The target is cytidine deaminase from Lactobacillales.

Target sequence: MIETQKLFESIVALVEDHYPTGWGGAAGVLLEDGTILTSISPEFENIGVNVCMETGAYLEAARLKTSITHTLCLVRDNEHAPFKVLTPCGICQERLLFWGPDVLCAITTSNSPVEYVSLRELTPHHWLNAYTD

Starting nanobody, numbered sequentially rather than by an antibody scheme: QVQLQESGGGLVQPGGSLRLSCAASGLDFDDYWLSWYRQAPGKERELVATTFPSGKYTQYADSVKGRFTISRDNAKNTVSLQMNSLKPEDTAVYYCNLHDDNYVPPRNYWGQGTQVTVSS

This is the structural model for those sequences.
């Protein structure tokens, strides 16, 4: 089983375990050493303090000091619905730049089952480009 | 080296059924997303159905949900598309696809296509 497939299956397993019915969502990262970290976002009563589903995973990656190579976020409307890929939001794209612009992000698309693009492609006019001499 | 062979296309009346099949040589299906795409004349190729490597998860285009069923048999190295309640808008060339997302850009293997025509 290839590593991106293992990432996908790990996130699906977390959604099925944590959200057996109703809406579910989880995310994960694949590290350079093949480690997979997954996380969910709790449903805070104050929605102003909500965090992206990726947050737990990339904070753990920061603690482990190992580079992130891939990130993937999956949601489904209910236990009978197919999984959907969510492109990282702007906040998560900014935070993922900590691991560099070559981080591969799974994107929302109708043209293929799963597709990864670099963070560089998602943020092609990022202000940090002014400092890349 | 890698070869994909579709079969099962043809002419069918509205409301009818067809079963497409795709067999591969030169690689094992086990690690690939398997999909069916279709392309009508003058239109872009669109994803119709896909199945996850384990076979546990499938996705369908909204226009075919409830009518089409994708299935895979990794032991026989085949993927199939059962098409029921066919409509004229289902008329297209149907392509088998193997997708490997472990690469950027992803690796794709395509069959030659099989024509499905739904007409009275």
């Amino acid at each position: 089983m290839i590593e991106t497939q293992k990432l996908f299956e790990s996130i699906v397993a977390l959604v099925e375990d944590h959200y057996p019915t109703g809406w579910g969502g989880a995310a994960g990262v694949l590290l350079e050493d093949g480690t997979i970290l997954t996380s969910i976002s709790p449903e805070f009563e104050n929605i102003g303090v909500n965090v992206c589903m990726e947050t737990g995973a990339y904070l753990e990656a920061a603690r482990l000091k190992t580079s992130i190579t891939h990130t993937l976020c999956l949601v489904r409307d209910n236990e009978h619905a197919p999984f959907k890929v969510l492109t990282p939001c702007g906040i998560c794209q900014e935070r993922l730049l900590f691991w560099g612009p070559d981080v591969l992000c799974a994107i929302t698309t109708s043209n293929s089952p799963v597709e990864y693009v670099s963070l560089r492609e998602l943020t092609p006019h990022h202000w940090l480009n002014a400092y890349t001499d | 080296q890698v070869q994909l062979q579709e079969s099962g296309g043809g002419l069918v009346q509205p409301g009818g059924s067809l079963r497409l099949s795709c067999a591969a040589s030169g690689l094992d299906f086990d690690d690939y997303w398997l999909s069916w795409y279709r392309q009508a004349p003058g239109k872009e190729r669109e994803l119709v159905a896909t199945t996850f490597p384990s076979g546990k998860y499938t996705q369908y285009a909204d226009s075919v949900k409830g009518r089409f069923t994708i299935s895979r048999d990794n032991a026989k190295n085949t993927v199939s598309l059962q098409m029921n309640s066919l409509k004229p808008e289902d008329t297209a060339v149907y392509y088998c696809n193997l997708h490997d997302d472990n690469y950027v850009p992803p690796r794709n293997y395509w069959g030659q296509g099989t024509q499905v025509t739904v007409s009275s």

All structures and outcomes described here were computed, and none was measured experimentally.

## Mutant 1

Here replacing the nanobody's Asp31 with Ser and Ser54 with Tyr sharply lowered predicted binding. Asp31 had rested against target Ile2, while Ser54 only grazed target Glu9. The mutant could not be placed reliably, leaving no new contacts to explain the loss. The starting design remained the reference, the best design so far.

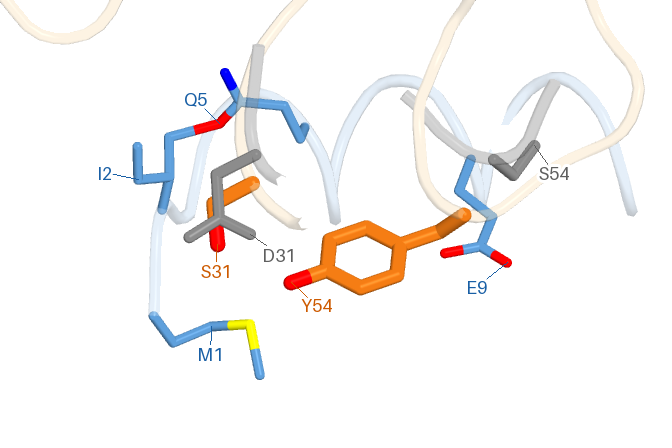
Asp31 to Ser and Ser54 to Tyr near target Ile2 and Glu9, with old side chains gray, new ones orange and target residues blue. The close-ups each come from a single predicted structure, whose polar contacts are dashed; some don't hold up in repeat predictions, and the text doesn't count them.

## Mutant 2

Predicted engagement of the target waned greatly with Pro53 to Asp and Asn102 to Lys. Pro53 had lain against target Gln5, and Asn102 against target Ile2. Both replacements introduced charge, but without a dependable model of the complex, the cause stayed unclear.

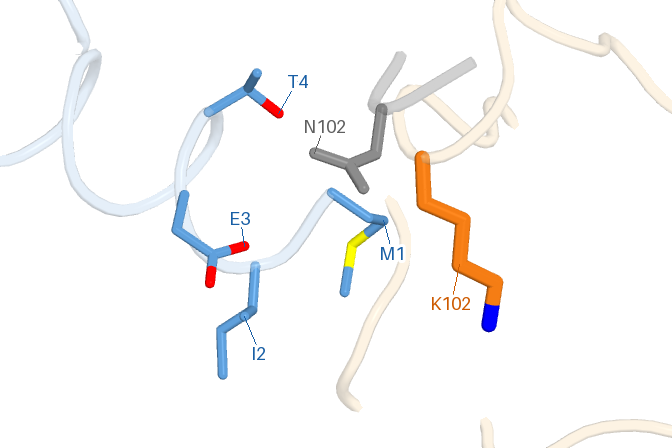
Asn102 to Lys beside target Met1 through Thr4.

## Mutant 3

Against the reference, Phe52 to Asn won on predicted affinity. In CDR2, the phenyl ring had covered Gln5, Phe8 and Glu9 on the target's N-terminal helix. Asparagine instead hydrogen-bonded to Gln5 and Glu9, and nanobody Trp33 and Asp101 also gained contact with Gln5. An amide probably suited these polar side chains better than a ring that could not bond to them. This mutant became the reference.

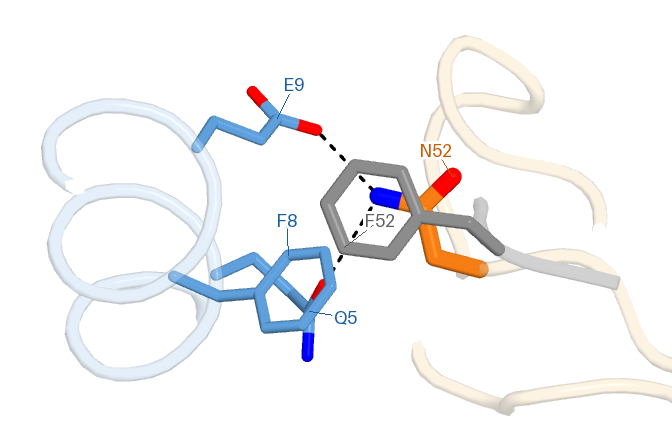
Phe52 to Asn beside target Gln5, Phe8 and Glu9.

## Mutant 4

For Asp101 to Val, the prediction was much weaker binding. Valine preserved this CDR3 position's packing against target Val114 and Tyr116, but lost the hydrogen bonds to target Thr4 and Gln5. The salt bridge from nanobody Lys56 to target Glu9 also disappeared. Hydrophobic contact alone apparently could not replace the carboxylate.

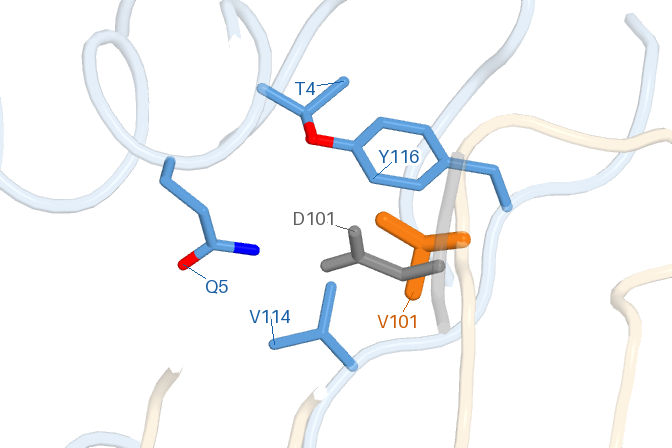
Asp101 to Val among target Thr4, Gln5, Val114 and Tyr116.

## Mutant 5

Computed against the reference, Asp100 to Asn with Asn102 to Asp was strongly negative for binding. Asp100 had only brushed target Met1, whereas Asn102 had hydrogen-bonded to the target's Met1 backbone and Thr4. The pair moved a negative charge along CDR3, but no reliable binding arrangement emerged to show why that hurt.

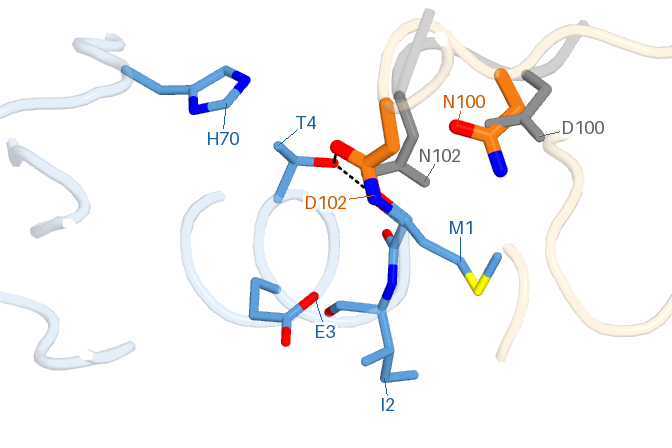
Asn102 to Asp and Asp100 to Asn near target Met1, Thr4 and His70.

## Mutant 6

With Thr50 to Val, Asp100 to Asn, Asn102 to Asp and Val104 to Ala, the modelled interaction was severely undermined. Val50 gained packing against target Pro113, but Ala104 lost valine's contacts with target Leu104 and Tyr116. Asp102 held target Thr4 while releasing Met1, Asn100 had no stable partner, and nanobody Asp101 lost its hydrogen bonds. The loosening of CDR3 probably outweighed the new packing.

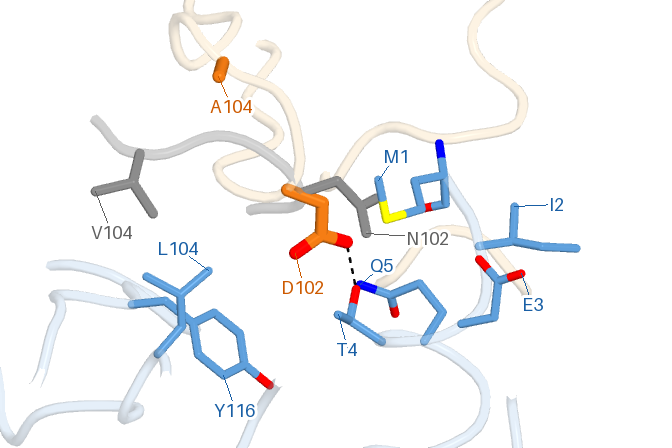
Asn102 to Asp and Val104 to Ala near target Thr4, Leu104 and Tyr116.

## Mutant 7

Here Ser54 to Lys, Tyr57 to Leu, Asp101 to Phe and Asn102 to Trp lowered predicted binding drastically. Ser54 had hydrogen-bonded to target Glu9, and Tyr57 had lain against target Phe8 and Phe83. Bulky rings also replaced the CDR3 side chains bonded to target Thr4. Lost polar pairing was a plausible cause, although the mutant's placement was uncertain.

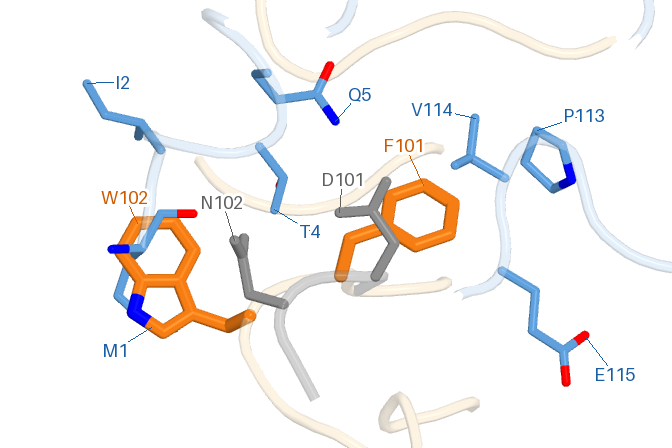
Asp101 to Phe and Asn102 to Trp, overlaid on the reference pose near target Met1, Thr4 and Val114.

## Mutant 8

Modelled engagement fell steeply with Asp100 to Asn alone, and no convincing complex was found. The aspartate's marginal contact with target Met1 did not explain so large an effect. In this background the replacement was harmful by itself, so it may have contributed to the losses in mutants 5 and 6.

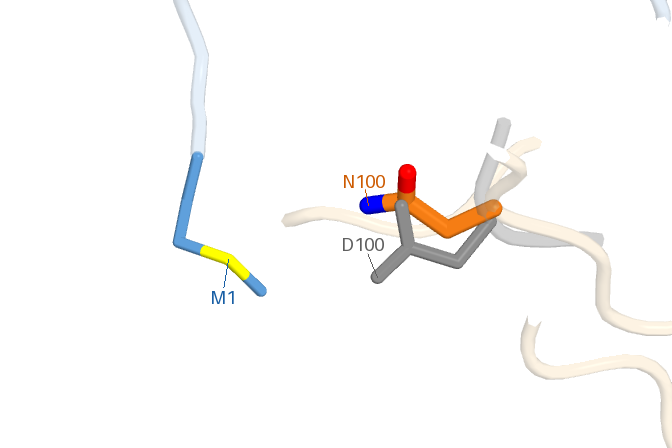
Asp100 to Asn, overlaid on the reference pose near target Met1.

## Mutant 9

Against the reference, Pro53 to His, His99 to Asn, Asp101 to Thr and Asn102 to Leu lost heavily on predicted affinity. His99 had contacted target Ser112 and Pro113 and bonded to the Val114 backbone, while the other replaced residues had held the target's N-terminal segment. Disturbing both patches may have been too much, but the model was too uncertain to tell.

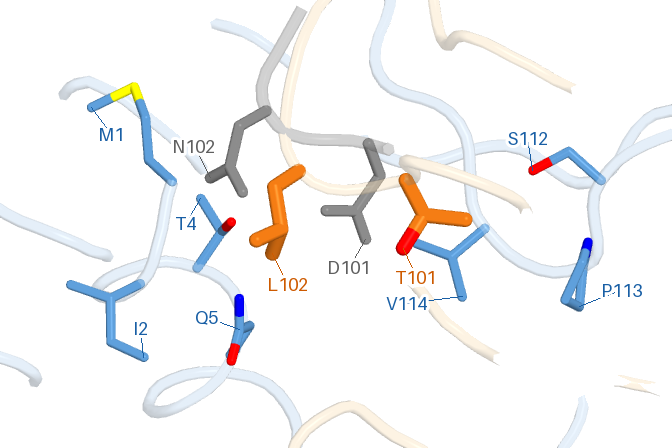
Asn102 to Leu and Asp101 to Thr near target Met1, Thr4 and Val114.

## Mutant 10

For Tyr57 to Leu, Asp101 to Ser, Asn102 to Phe and Val104 to Phe, the prediction was greatly weakened binding. Leucine could not reproduce Tyr57's hydrogen bond to the target's Phe83 backbone, nor phenylalanine those from Asn102 to target Met1 and Thr4. These losses may have mattered, though the new contacts could not be established.

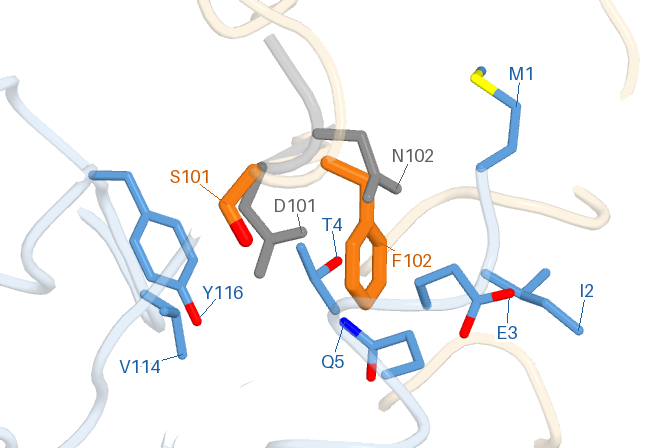
Asn102 to Phe and Asp101 to Ser, overlaid on the reference pose near target Met1, Thr4 and Tyr116.

## Mutant 11

Computed against the reference, Pro53 to Tyr with Asn102 to Asp was positive for binding. Proline had touched only target Gln5. Tyrosine spread across target Ile2, Gln5 and Glu9, hydrogen-bonding to Glu9 and, through its own backbone, to Gln5. Asp102 kept the bonds to the target's Met1 backbone and Thr4.

Nanobody Asn52 and Asp101 lost their bonds to target Gln5, and Lys56 its salt bridge. Broader coverage of the helix plausibly compensated, although this mutant did not separate the replacements. Both were carried into the new reference.

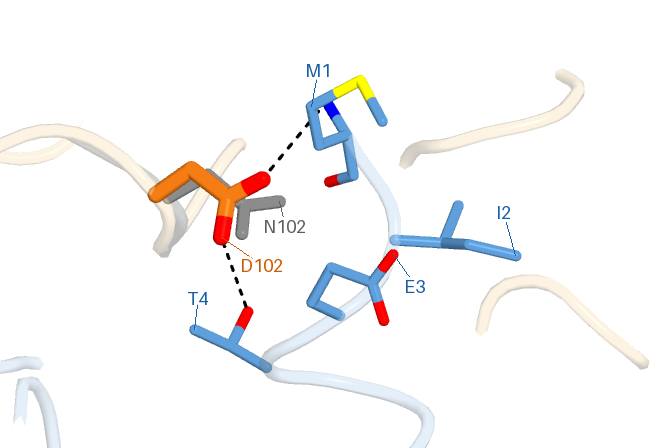
Asn102 to Asp beside target Met1 through Thr4.

## Mutant 12

With Tyr32 to His, Asn52 to Phe, Asp101 to Ser and Val104 to Ile, the predicted interaction was badly undermined. Asn52 had bonded to target Glu9, and Asp101 to target Thr4. No trustworthy complex emerged, but the loss agreed with the preferences seen at those positions in mutants 3 and 4.

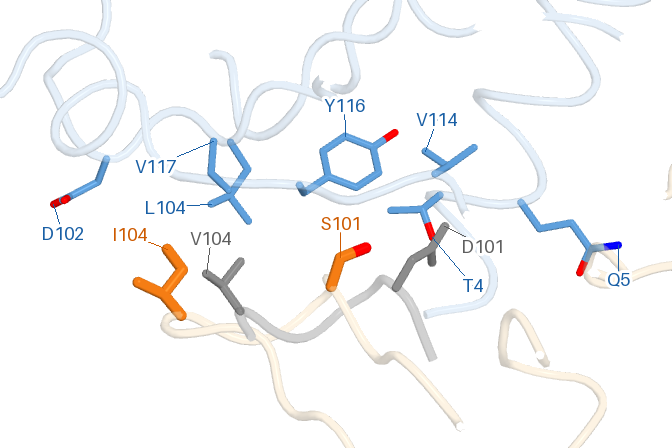
Asp101 to Ser and Val104 to Ile near target Thr4, Leu104, Val114 and Tyr116.

## Mutant 13

Here Tyr32 to Ala, Tyr53 to Phe, Ser54 to Asn and Asp102 to Glu greatly reduced predicted binding. Ala32 stayed peripheral, Asn54 still bonded to target Glu9, and Glu102 shifted its backbone partners from target Met1 to Glu3 and Thr4. Phe53 packed as tyrosine had but lacked the hydroxyl for Glu9, and nanobody Asn52 lost that partner too. Poorer bonding around this carboxylate may have contributed.

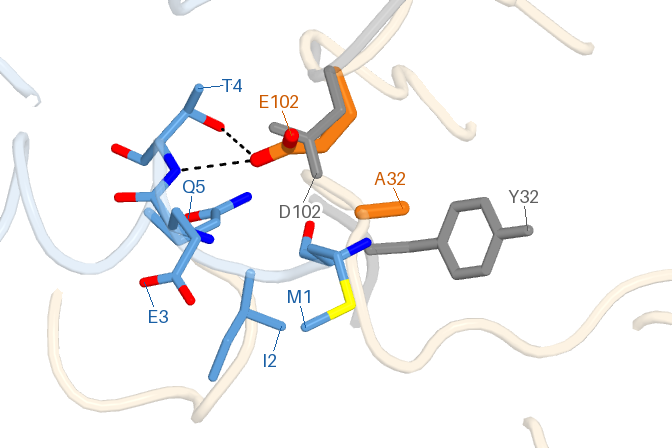
Asp102 to Glu and Tyr32 to Ala near target Met1 through Gln5.

## Mutant 14

Predicted engagement intensified with Lys56 to His, His99 to Asn, Asp100 to Asn and Pro106 to Ala. His56 stayed marginal to target Glu9, Asn99 largely gave up target Pro113 and Val114, and Ala106 lost target Glu115. Nanobody Asp101 also released target Thr4's hydrogen bond. In exchange, Asn100 and Asp31 bonded to the target's Met1 backbone, while nanobody Leu47 and Thr50 settled against target Ser112 and Pro113, respectively.

Asn100 had been harmful in mutant 8, so its effect probably depended on its neighbours. No single replacement could be credited, and the whole set entered the reference.

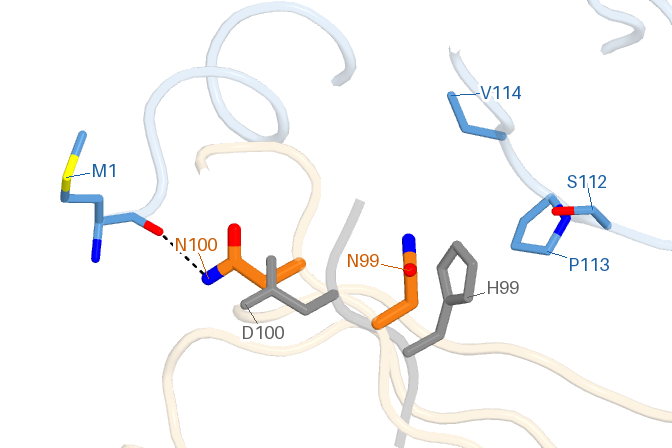
His99 to Asn and Asp100 to Asn near target Met1, Ser112, Pro113 and Val114.

## Mutant 15

Against the reference, Ser35 to Phe with Asn100 to Trp lost by a wide margin on predicted affinity. Ser35 had skimmed target Pro113, and Asn100 had bonded to the target's Met1 backbone. Large rings may have crowded these sites, though there was no dependable placement to confirm it.

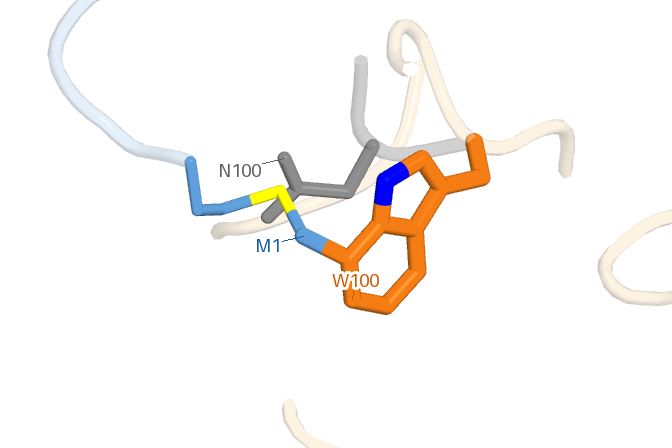
Asn100 to Trp beside target Met1.

## Mutant 16

For Tyr53 to Pro, the prediction was weaker binding. Proline kept contact with target Gln5 but lost Ile2, Glu9 and the tyrosine's hydrogen bonds. New bonds from nanobody Asn52 to target Gln5 and from His56 to target Glu9 apparently did not compensate. This reversion isolated a benefit of Tyr53, which was retained.

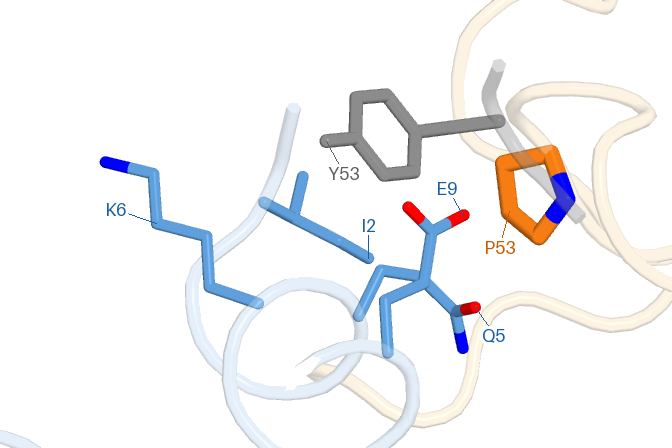
Tyr53 to Pro near target Ile2, Gln5 and Glu9.

## Mutant 17

Computed against the reference, Asn52 to Tyr was strongly negative for binding. The ring lay over target Gln5, Phe8 and Glu9, as the original phenylalanine had, and the hydrogen bond to Glu9 vanished. Contacts with target Met1 and His70 were lost elsewhere. Both aromatics tried here fared worse than asparagine, suggesting a preference for a small polar residue.

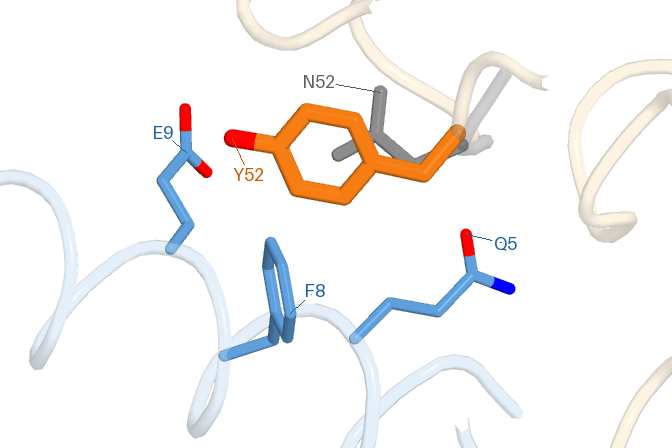
Asn52 to Tyr beside target Gln5, Phe8 and Glu9.

## The resulting design

Mutant 14 was the best overall, with far better predicted binding than the start. It carried Phe52 to Asn, Pro53 to Tyr, Lys56 to His, His99 to Asn, Asp100 to Asn, Asn102 to Asp and Pro106 to Ala.

Final sequence: QVQLQESGGGLVQPGGSLRLSCAASGLDFDDYWLSWYRQAPGKERELVATTNYSGHYTQYADSVKGRFTISRDNAKNTVSLQMNSLKPEDTAVYYCNLNNDDYVPARNYWGQGTQVTVSS

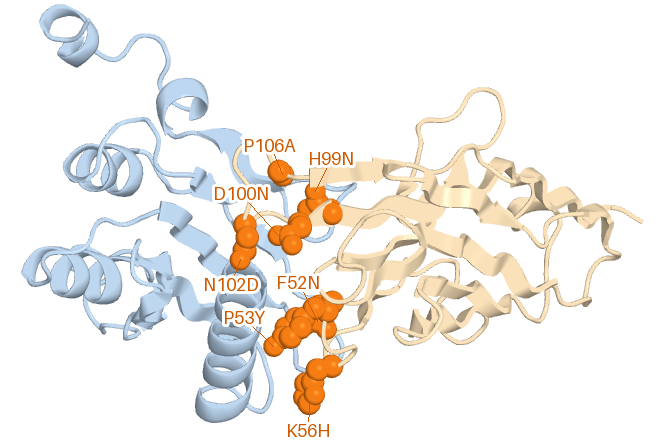
The final complex, with the target pale blue, the nanobody pale orange and side chains differing from the start as orange spheres.

## What the target wants

The predictions favored hydrogen-bonding partners for the target's N-terminal helix, especially Glu9: a small amide at nanobody position 52 and tyrosine at 53, supported by Ser54. In CDR3 they favored keeping Asp101, against target Thr4 and Tyr116, and short polar side chains at 100 and 102 to meet the target's N-terminal backbone. Asn100 was favored only alongside other replacements.

Around these, nanobody Trp33 covered target Phe8, Pro113 and Val114, Tyr57 met target Phe8 and Phe83, and framework Tyr37 and Leu47 held target Asn111, though none was tested alone. The predictions argued against aromatics at 52 and against replacing Asp101. Less directly, since these came only in combinations, they also disfavored long or bulky side chains at 100 and 102.